The starting design is a 92-residue helical minibinder that lays its fourth helix against a bacterial bacteriocin-protection protein, with support from its third helix and the loop between them.

Target sequence: MTMAPVKRPTLKRAVNPMPANVRAALLQRGLMDAYKARPPYQQNDYLGWIARAKLEATRQKRLDQMLDELAGGTKYMNMAWSGGRK

Starting binder: GPLTPDEAVRRFLDEISSLAEAMKAGKLSREEVKARIERIARRARALADSPEALAARSDELIAKLDPLIDLSGGSEELMYIFAFVSHQIDQQ

Co-folded model of the target and the binder:
């Protein structure tokens, strides 16, 4: 049985659009497929986290952390995550 | 005695609200804000074993954490607390 959780209707979070520079970075690192394999809440919350940076240096650090976590496959926002296993 | 999971989530929510109100009132030093955020982080980690209690209050949690993050100027620590709470809720 596919056990993707069937959630009851709840208040949805705002959907965060992907900025062009984030898309370009994912493509340059070959990480777009890894990003799209993440659960929807991780995809959306990464983008919200990056967008909330007030300084460009902070935004770049957050983008780099997302890219490193996607490349490593075992972390989400510094937390251990094993959902990419087969 | 020890708190029930629902009582623990209520205390967590109360601390978030209390910090937001104190920051709006301009009554806290930077060190006091930092200490309060660290306490909120400890309470969040203690709720890792109670994801059902977090999920039961998910709308309220999101509604209170978002404005607190904005009041803090996008605190890195509060963003990680938000990500942690969101992660625990989704595993339900």
């Amino acid at each position: 049985m596919t056990m993707a959780p069937v959630k009851r209707p709840t208040l949805k979070r705002a959907v965060n659009p992907m900025p062009a520079n984030v898309r370009a970075a994912l493509l340059q690192r070959g990480l777009m497929d890894a990003y799209k394999a993440r659960p929807p809440y991780q995809q959306n919350d990464y983008l919200g986290w990056i967008a909330r940076a007030k300084l460009e240096a902070t935004r770049q650090k957050r983008l780099d952390q997302m890219l490193d976590e996607l490349a490593g496959g075992t972390k989400y926002m510094n937390m251990a995550w094993s959902g990419g296993r087969k | 005695g020890p708190l029930t999971p629902d009582e623990a989530v209520r205390r967590f929510l109360d601390e978030i609200s209390s910090l937001a109100e104190a920051m709006k009132a301009g009554k806290l030093s930077r060190e006091e804000v930092k200490a309060r955020i660290e306490r909120i982080a400890r309470r969040a980690r203690a709720l890792a074993d109670s994801p059902e209690a977090l999920a039961a209050r998910s709308d309220e949690l999101i509604a209170k954490l978002d404005p607190l993050i904005d009041l803090s100027g996008g605190s890195e620590e509060l963003m990680y607390i938000f990500a942690f709470v969101s992660h625990q809720i989704d595993q339900q």

All structures and outcomes here are computed by structure prediction, so real binding may differ.

Binder D66 and E76 form salt bridges with target R52 and R62, respectively. Along helix 4, binder M79 rests on target W49, while binder Y80, A83 and F84 cover the target loop from M77 to M79. Binder S86 hydrogen-bonds to target R13, and binder H87 and D90 meet target Y41. Each trial makes swaps in the binder and is judged against the reference, the best design so far.

Problem: What does M79->Q/Y80->F do to the starting design?

Solution: It is predicted to impair binding. Binder M79 trades its greasy contact with target W49 for a polar amide, and binder Y80 loses the hydroxyl available for its hydrogen bond to target Q65. The variant has no reliable pose, and either swap could be responsible.

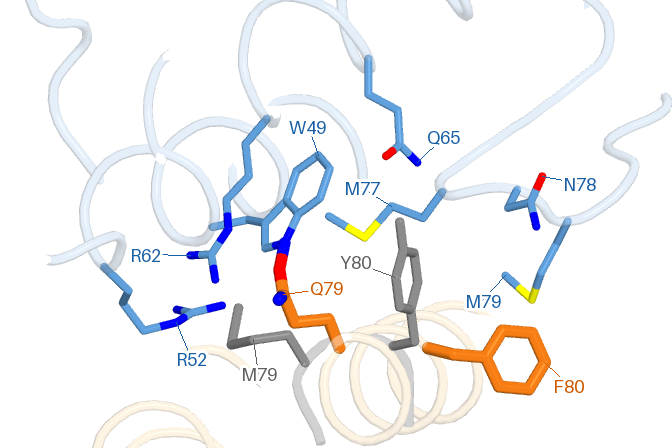
M79->Q/Y80->F near target W49, Q65 and M77, with old side chains gray, new ones orange and target residues blue. Each close-up shows one of several predicted models, with close polar atoms joined by dashes; the text goes by what most predictions agree on, which may be fewer bonds.

Problem: How does D66->E/M79->F fare?

Solution: Predicted binding improves greatly, and this becomes the reference. Binder E66 keeps the salt bridge to target R52, while binder F79 extends beyond target W49 to G48 and R52. The pose shifts, bringing binder E76 against target W49. The broad ring plausibly covers this helical surface better than methionine, though the swaps are not tested separately.

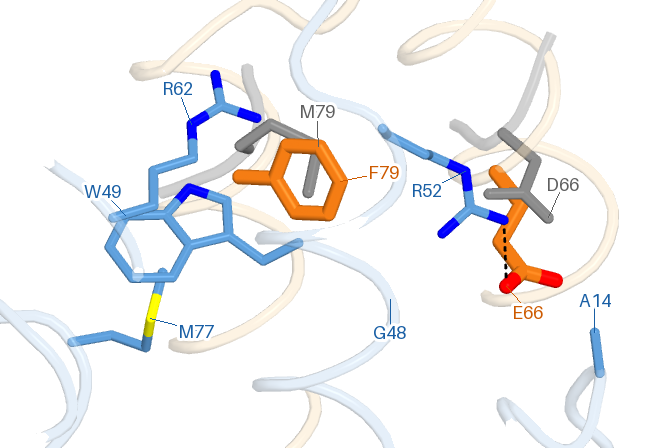
D66->E/M79->F beside target G48, W49 and R52.

Problem: What follows from G73->D/F82->S?

Solution: The pair is predicted to impair binding severely, leaving no dependable pose. In the reference, binder G73 only grazes target K54, while binder F82 lies against target R13 and D45. Serine probably cannot replace that ring, and the loop may also miss glycine's flexibility.

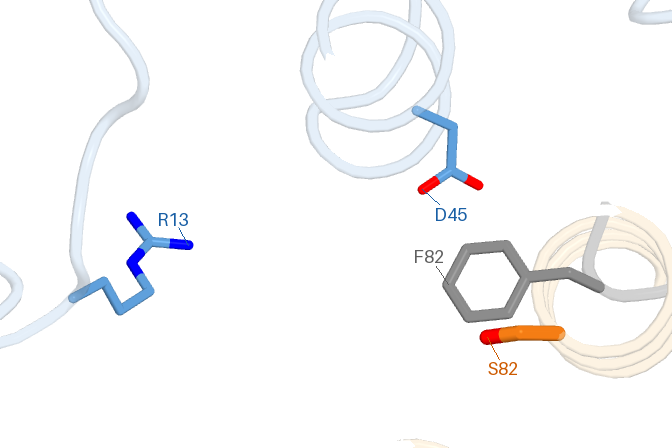
F82->S with target R13 and D45.

Problem: What is the effect of D59->T/Y80->K?

Solution: Binding is expected to suffer. Binder D59 touches target K12, and binder Y80 engages target Q65, M77 and N78, but neither replacement holds a steady contact. Binder E76 and A83 also leave target W49 and Y76, respectively. Lysine may be poorly suited to a site so near target arginines.

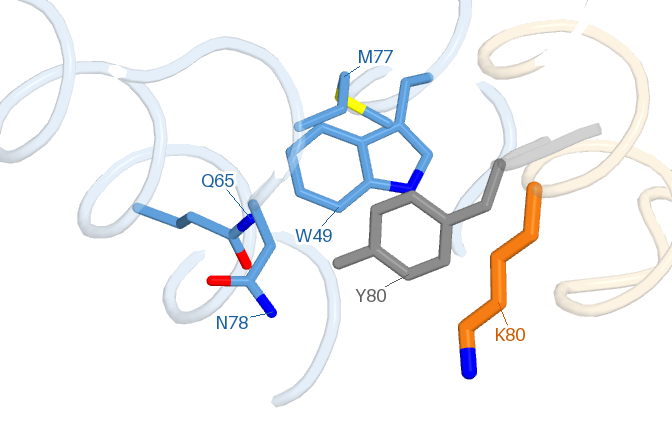
Y80->K near target Q65, M77 and N78.

Problem: What happens with E76->H/H87->D?

Solution: A large loss of binding is predicted, and the pose becomes uncertain. The first swap removes the carboxylate linking the binder to target W49 and R62. The second removes a ring that hydrogen-bonds to target Y41 and rests on target M79 and W81. Either loss could matter.

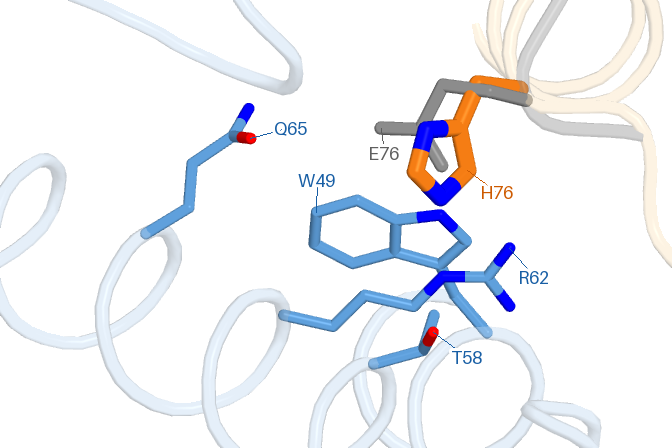
E76->H near target W49 and R62, laid onto the reference pose.

Problem: What does F84->G do alone?

Solution: It is predicted to impair binding. Binder F84 lies on target M79, which glycine scarcely reaches. Binder F79 gains target M77, but binder E76 lets go of target W49. The likely costs are lost hydrophobic cover and a less stable helix.

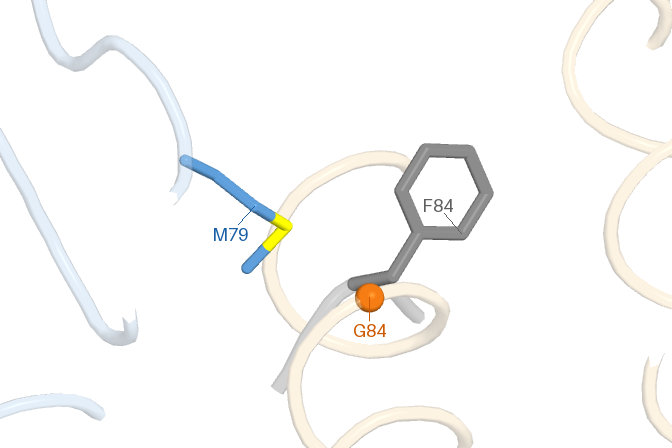
F84->G beside target M79.

Problem: How does the binder respond to F82->W/A83->G?

Solution: Predicted binding is sharply impaired, with no trustworthy pose. Tryptophan may be too bulky where binder F82 meets target R13 and D45. Glycine, meanwhile, removes the methyl group that binder A83 sets against target Y76 and M77, and may loosen the helix.

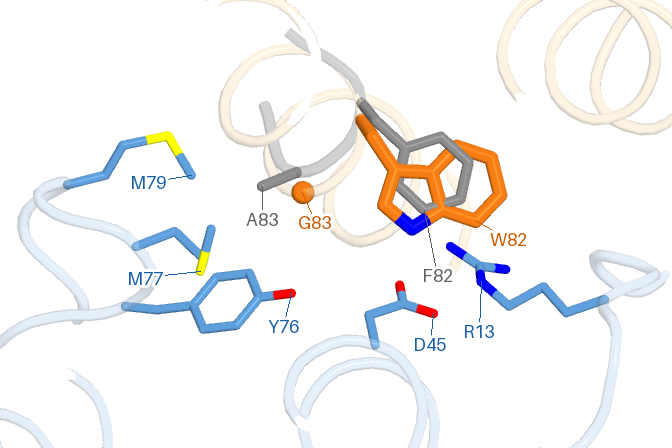
F82->W/A83->G among target R13, D45, Y76 and M77, laid onto the reference pose.

Problem: What comes of D70->T/E76->I?

Solution: These swaps are predicted to impair binding heavily, and no clear pose emerges. Binder D70 and E76 pair with target R52 and R62, respectively, and neutral side chains cannot form those salt bridges. Isoleucine also cannot accept a hydrogen bond from target W49.

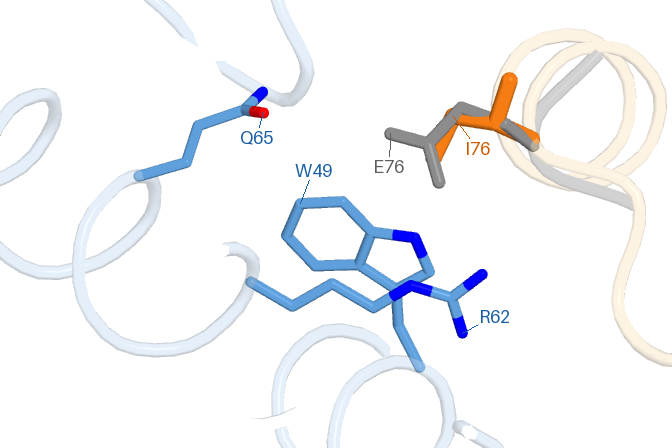
E76->I near target W49 and R62, laid onto the reference pose.

Problem: And D70->Y by itself?

Solution: The prediction is weaker binding. Binder Y70 lies against target R52 and hydrogen-bonds to it, but the salt bridge is gone, as is the contact of binder I62 with target R13. In this pose, a neutral ring seems a poor exchange for the charge.

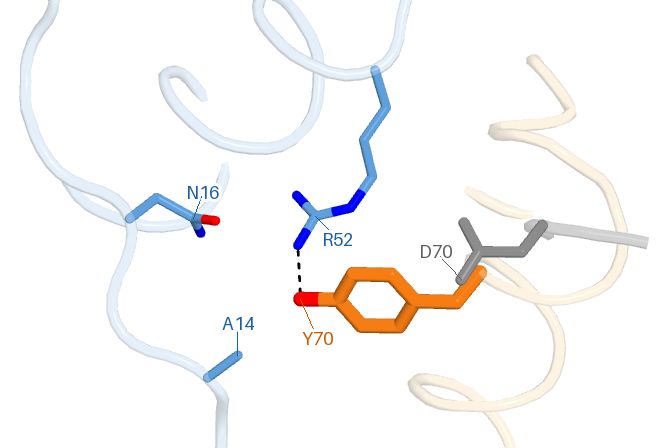
D70->Y beside target R52.

Problem: Where does S58->Q/E66->W lead?

Solution: It leads to impaired predicted binding. Binder S58 has no steady partner, and glutamine merely brushes target T10 and K12. Binder W66 settles on target G48 and R52, giving up the salt bridge to the latter. The added surface apparently does not repay that loss.

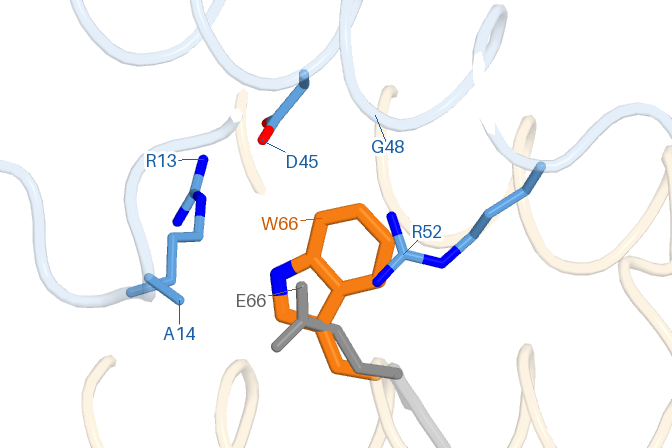
E66->W near target G48 and R52.

Problem: What about E66->L/A83->V?

Solution: Together they are predicted to impair binding. Binder L66 touches target R13 in place of the salt bridge to target R52, while binder V83 keeps alanine's partners, target Y76 and M77. Binder Y80 gains a hydrogen bond to target W49 as binder E76 loses its own. The missing charge is a plausible cause, but valine's share is unknown.

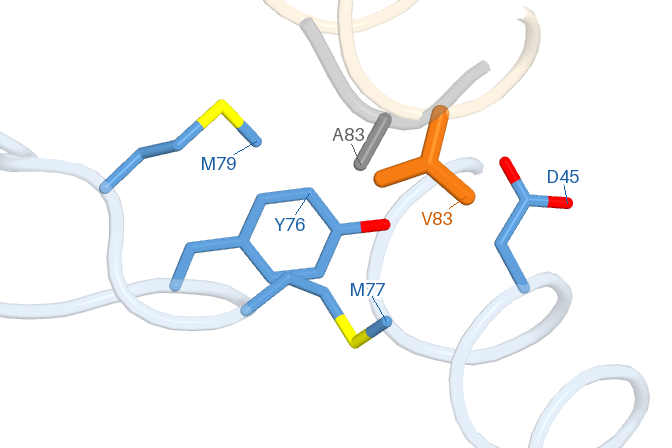
A83->V beside target Y76 and M77.

Problem: What does S86->E/D90->E bring?

Solution: It is predicted to improve binding and becomes the reference. Binder E86 turns a hydrogen bond with target R13 into a salt bridge, while binder E90 stays on target Y41. Binder E66 now pairs with target R13 too. This charge matching may outweigh both the approach of binder E66 and E86 to negative target D45 and the lost hydrogen bonds to target W49 and Q65.

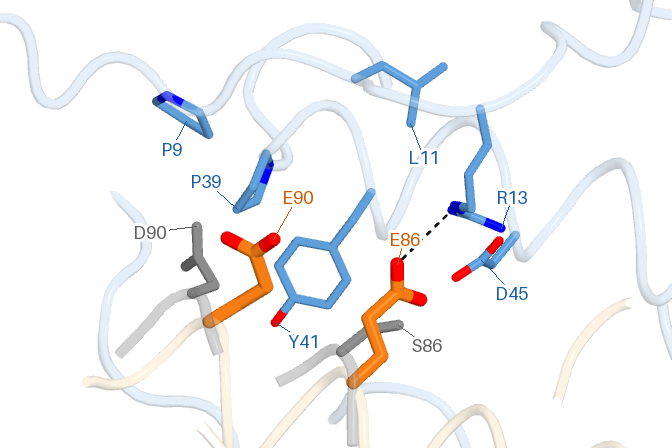
S86->E/D90->E near target R13, Y41 and D45.

Problem: What is the result of F82->K?

Solution: This lone swap is predicted to impair binding drastically. Binder F82 rests on target D45, and lysine forms a salt bridge there but brings positive charge close to target R13. Binder E66 also loses its bridge to target R52. A neutral ring seems to suit this spot between opposite charges better.

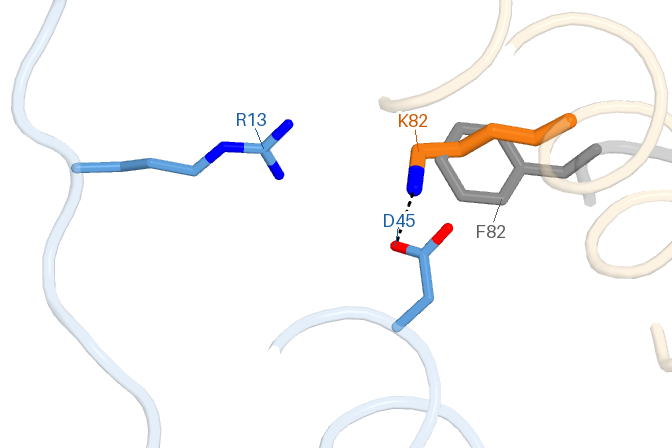
F82->K with target R13 and D45.

Problem: How does F79->Q/H87->F turn out?

Solution: Expected binding falls steeply, and the pose is unresolved. In the reference, binder F79 spans target D45, G48, W49, R52 and M77, a surface glutamine probably covers poorly. Phenylalanine keeps a ring at binder position 87 but cannot make histidine's hydrogen bonds to target Y41 and the backbone of target A80.

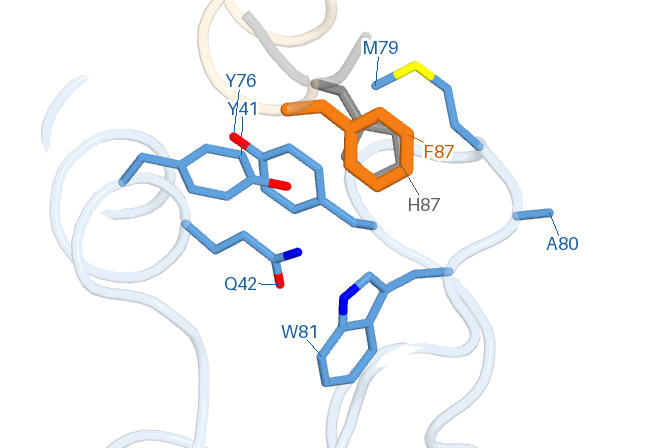
H87->F near target Y41, A80 and W81, laid onto the reference pose.

Problem: What changes with E66->K/Y80->N?

Solution: Binding is predicted to be much weaker, without a convincing pose. Binder E66 bridges target R13 and R52, both of which should repel lysine. Asparagine also lacks the ring that binder Y80 lays on target W49 and M77.

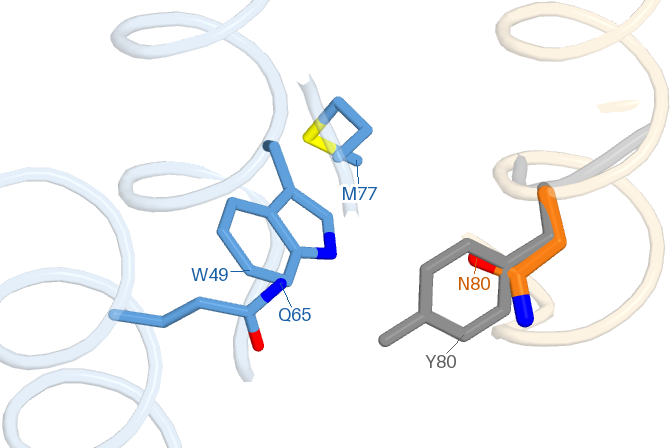
Y80->N near target W49 and M77, laid onto the reference pose.

Problem: What does A83->I do on its own?

Solution: It is predicted to improve binding, giving a new reference. Here binder A83 touches only target M77, whereas isoleucine also reaches target D45 and Y76, and binder Y80 gains a hydrogen bond to target W49. Binder E66 moves away from target D45, and both it and binder D70 lose their bridges to target R52. Fuller packing seems to compensate, so those bridges are not indispensable.

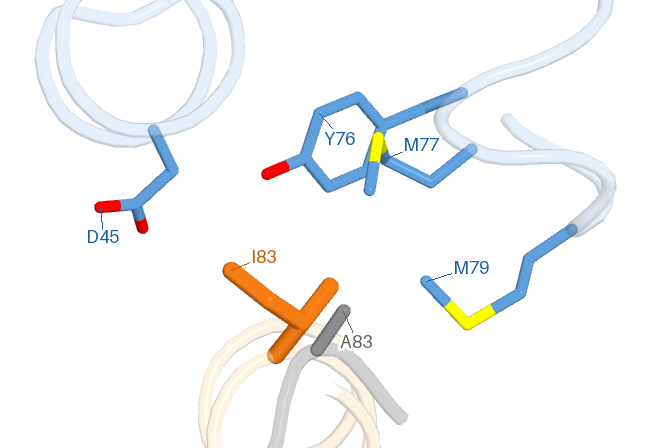
A83->I among target D45, Y76 and M77.

Problem: How does F82->G/E86->D compare?

Solution: It is predicted to impair binding greatly. Binder F82 lies on target R13, which glycine hardly touches. Binder D86 keeps the salt bridge to target R13 but leaves target Y41 for T10 and L11, and binder E66 loses its bridge to target R13. Losing the ring may be the main cost, though the shorter acid could contribute.

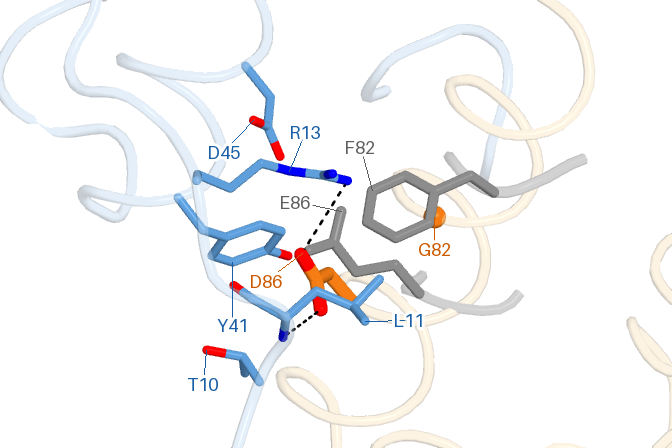
F82->G/E86->D near target L11, R13 and Y41.

The best design overall carries D66->E/M79->F/A83->I/S86->E/D90->E. It has a confidently modelled interface and is predicted to bind far better than the start.

Final binder: GPLTPDEAVRRFLDEISSLAEAMKAGKLSREEVKARIERIARRARALADSPEALAARSDELIAKLEPLIDLSGGSEELFYIFIFVEHQIEQQ

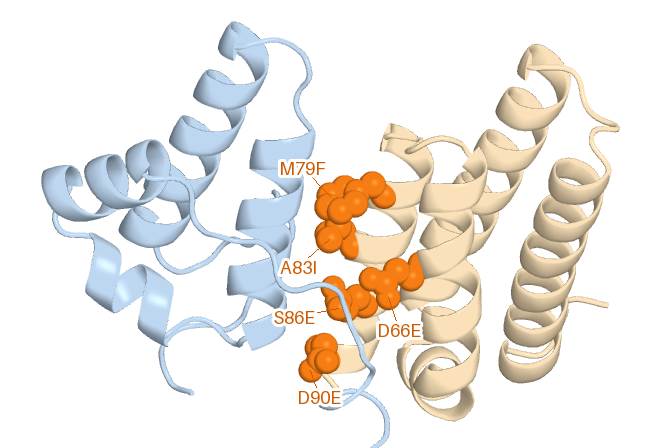
The final complex, with the target pale blue, the binder pale orange and side chains that differ from the start as orange spheres.

For this target, the predictions favor a hydrophobic face on helix 4 bordered by acids. At its center, binder F79 covers target W49 and R52, binder Y80 meets target W49 and M77, and binder F82 lies on target R13. Binder I83 fills the space by target D45, Y76 and M77, and binder F84 covers target M79. Binder H87 supplies a ring that can also hydrogen-bond, to target Y41 and the A80 backbone.

Around this core, the predictions favor glutamates: binder E66 and E86 for target R13, binder E76 for target R52 and R62, and binder E90 against target Y41. The backbone of binder G74 and S75 adds hydrogen bonds to target R52.

They disfavor lysine near the target's arginines, glycine in the contact helix, small or polar replacements for the central rings, and neutral replacements for the acids. Extra bulk is not enough, since both tryptophan variants fare worse. Support is firmest for binder D70, F82, I83 and F84, each tested by a single swap, while the other preferences are inferred from paired swaps and contacts.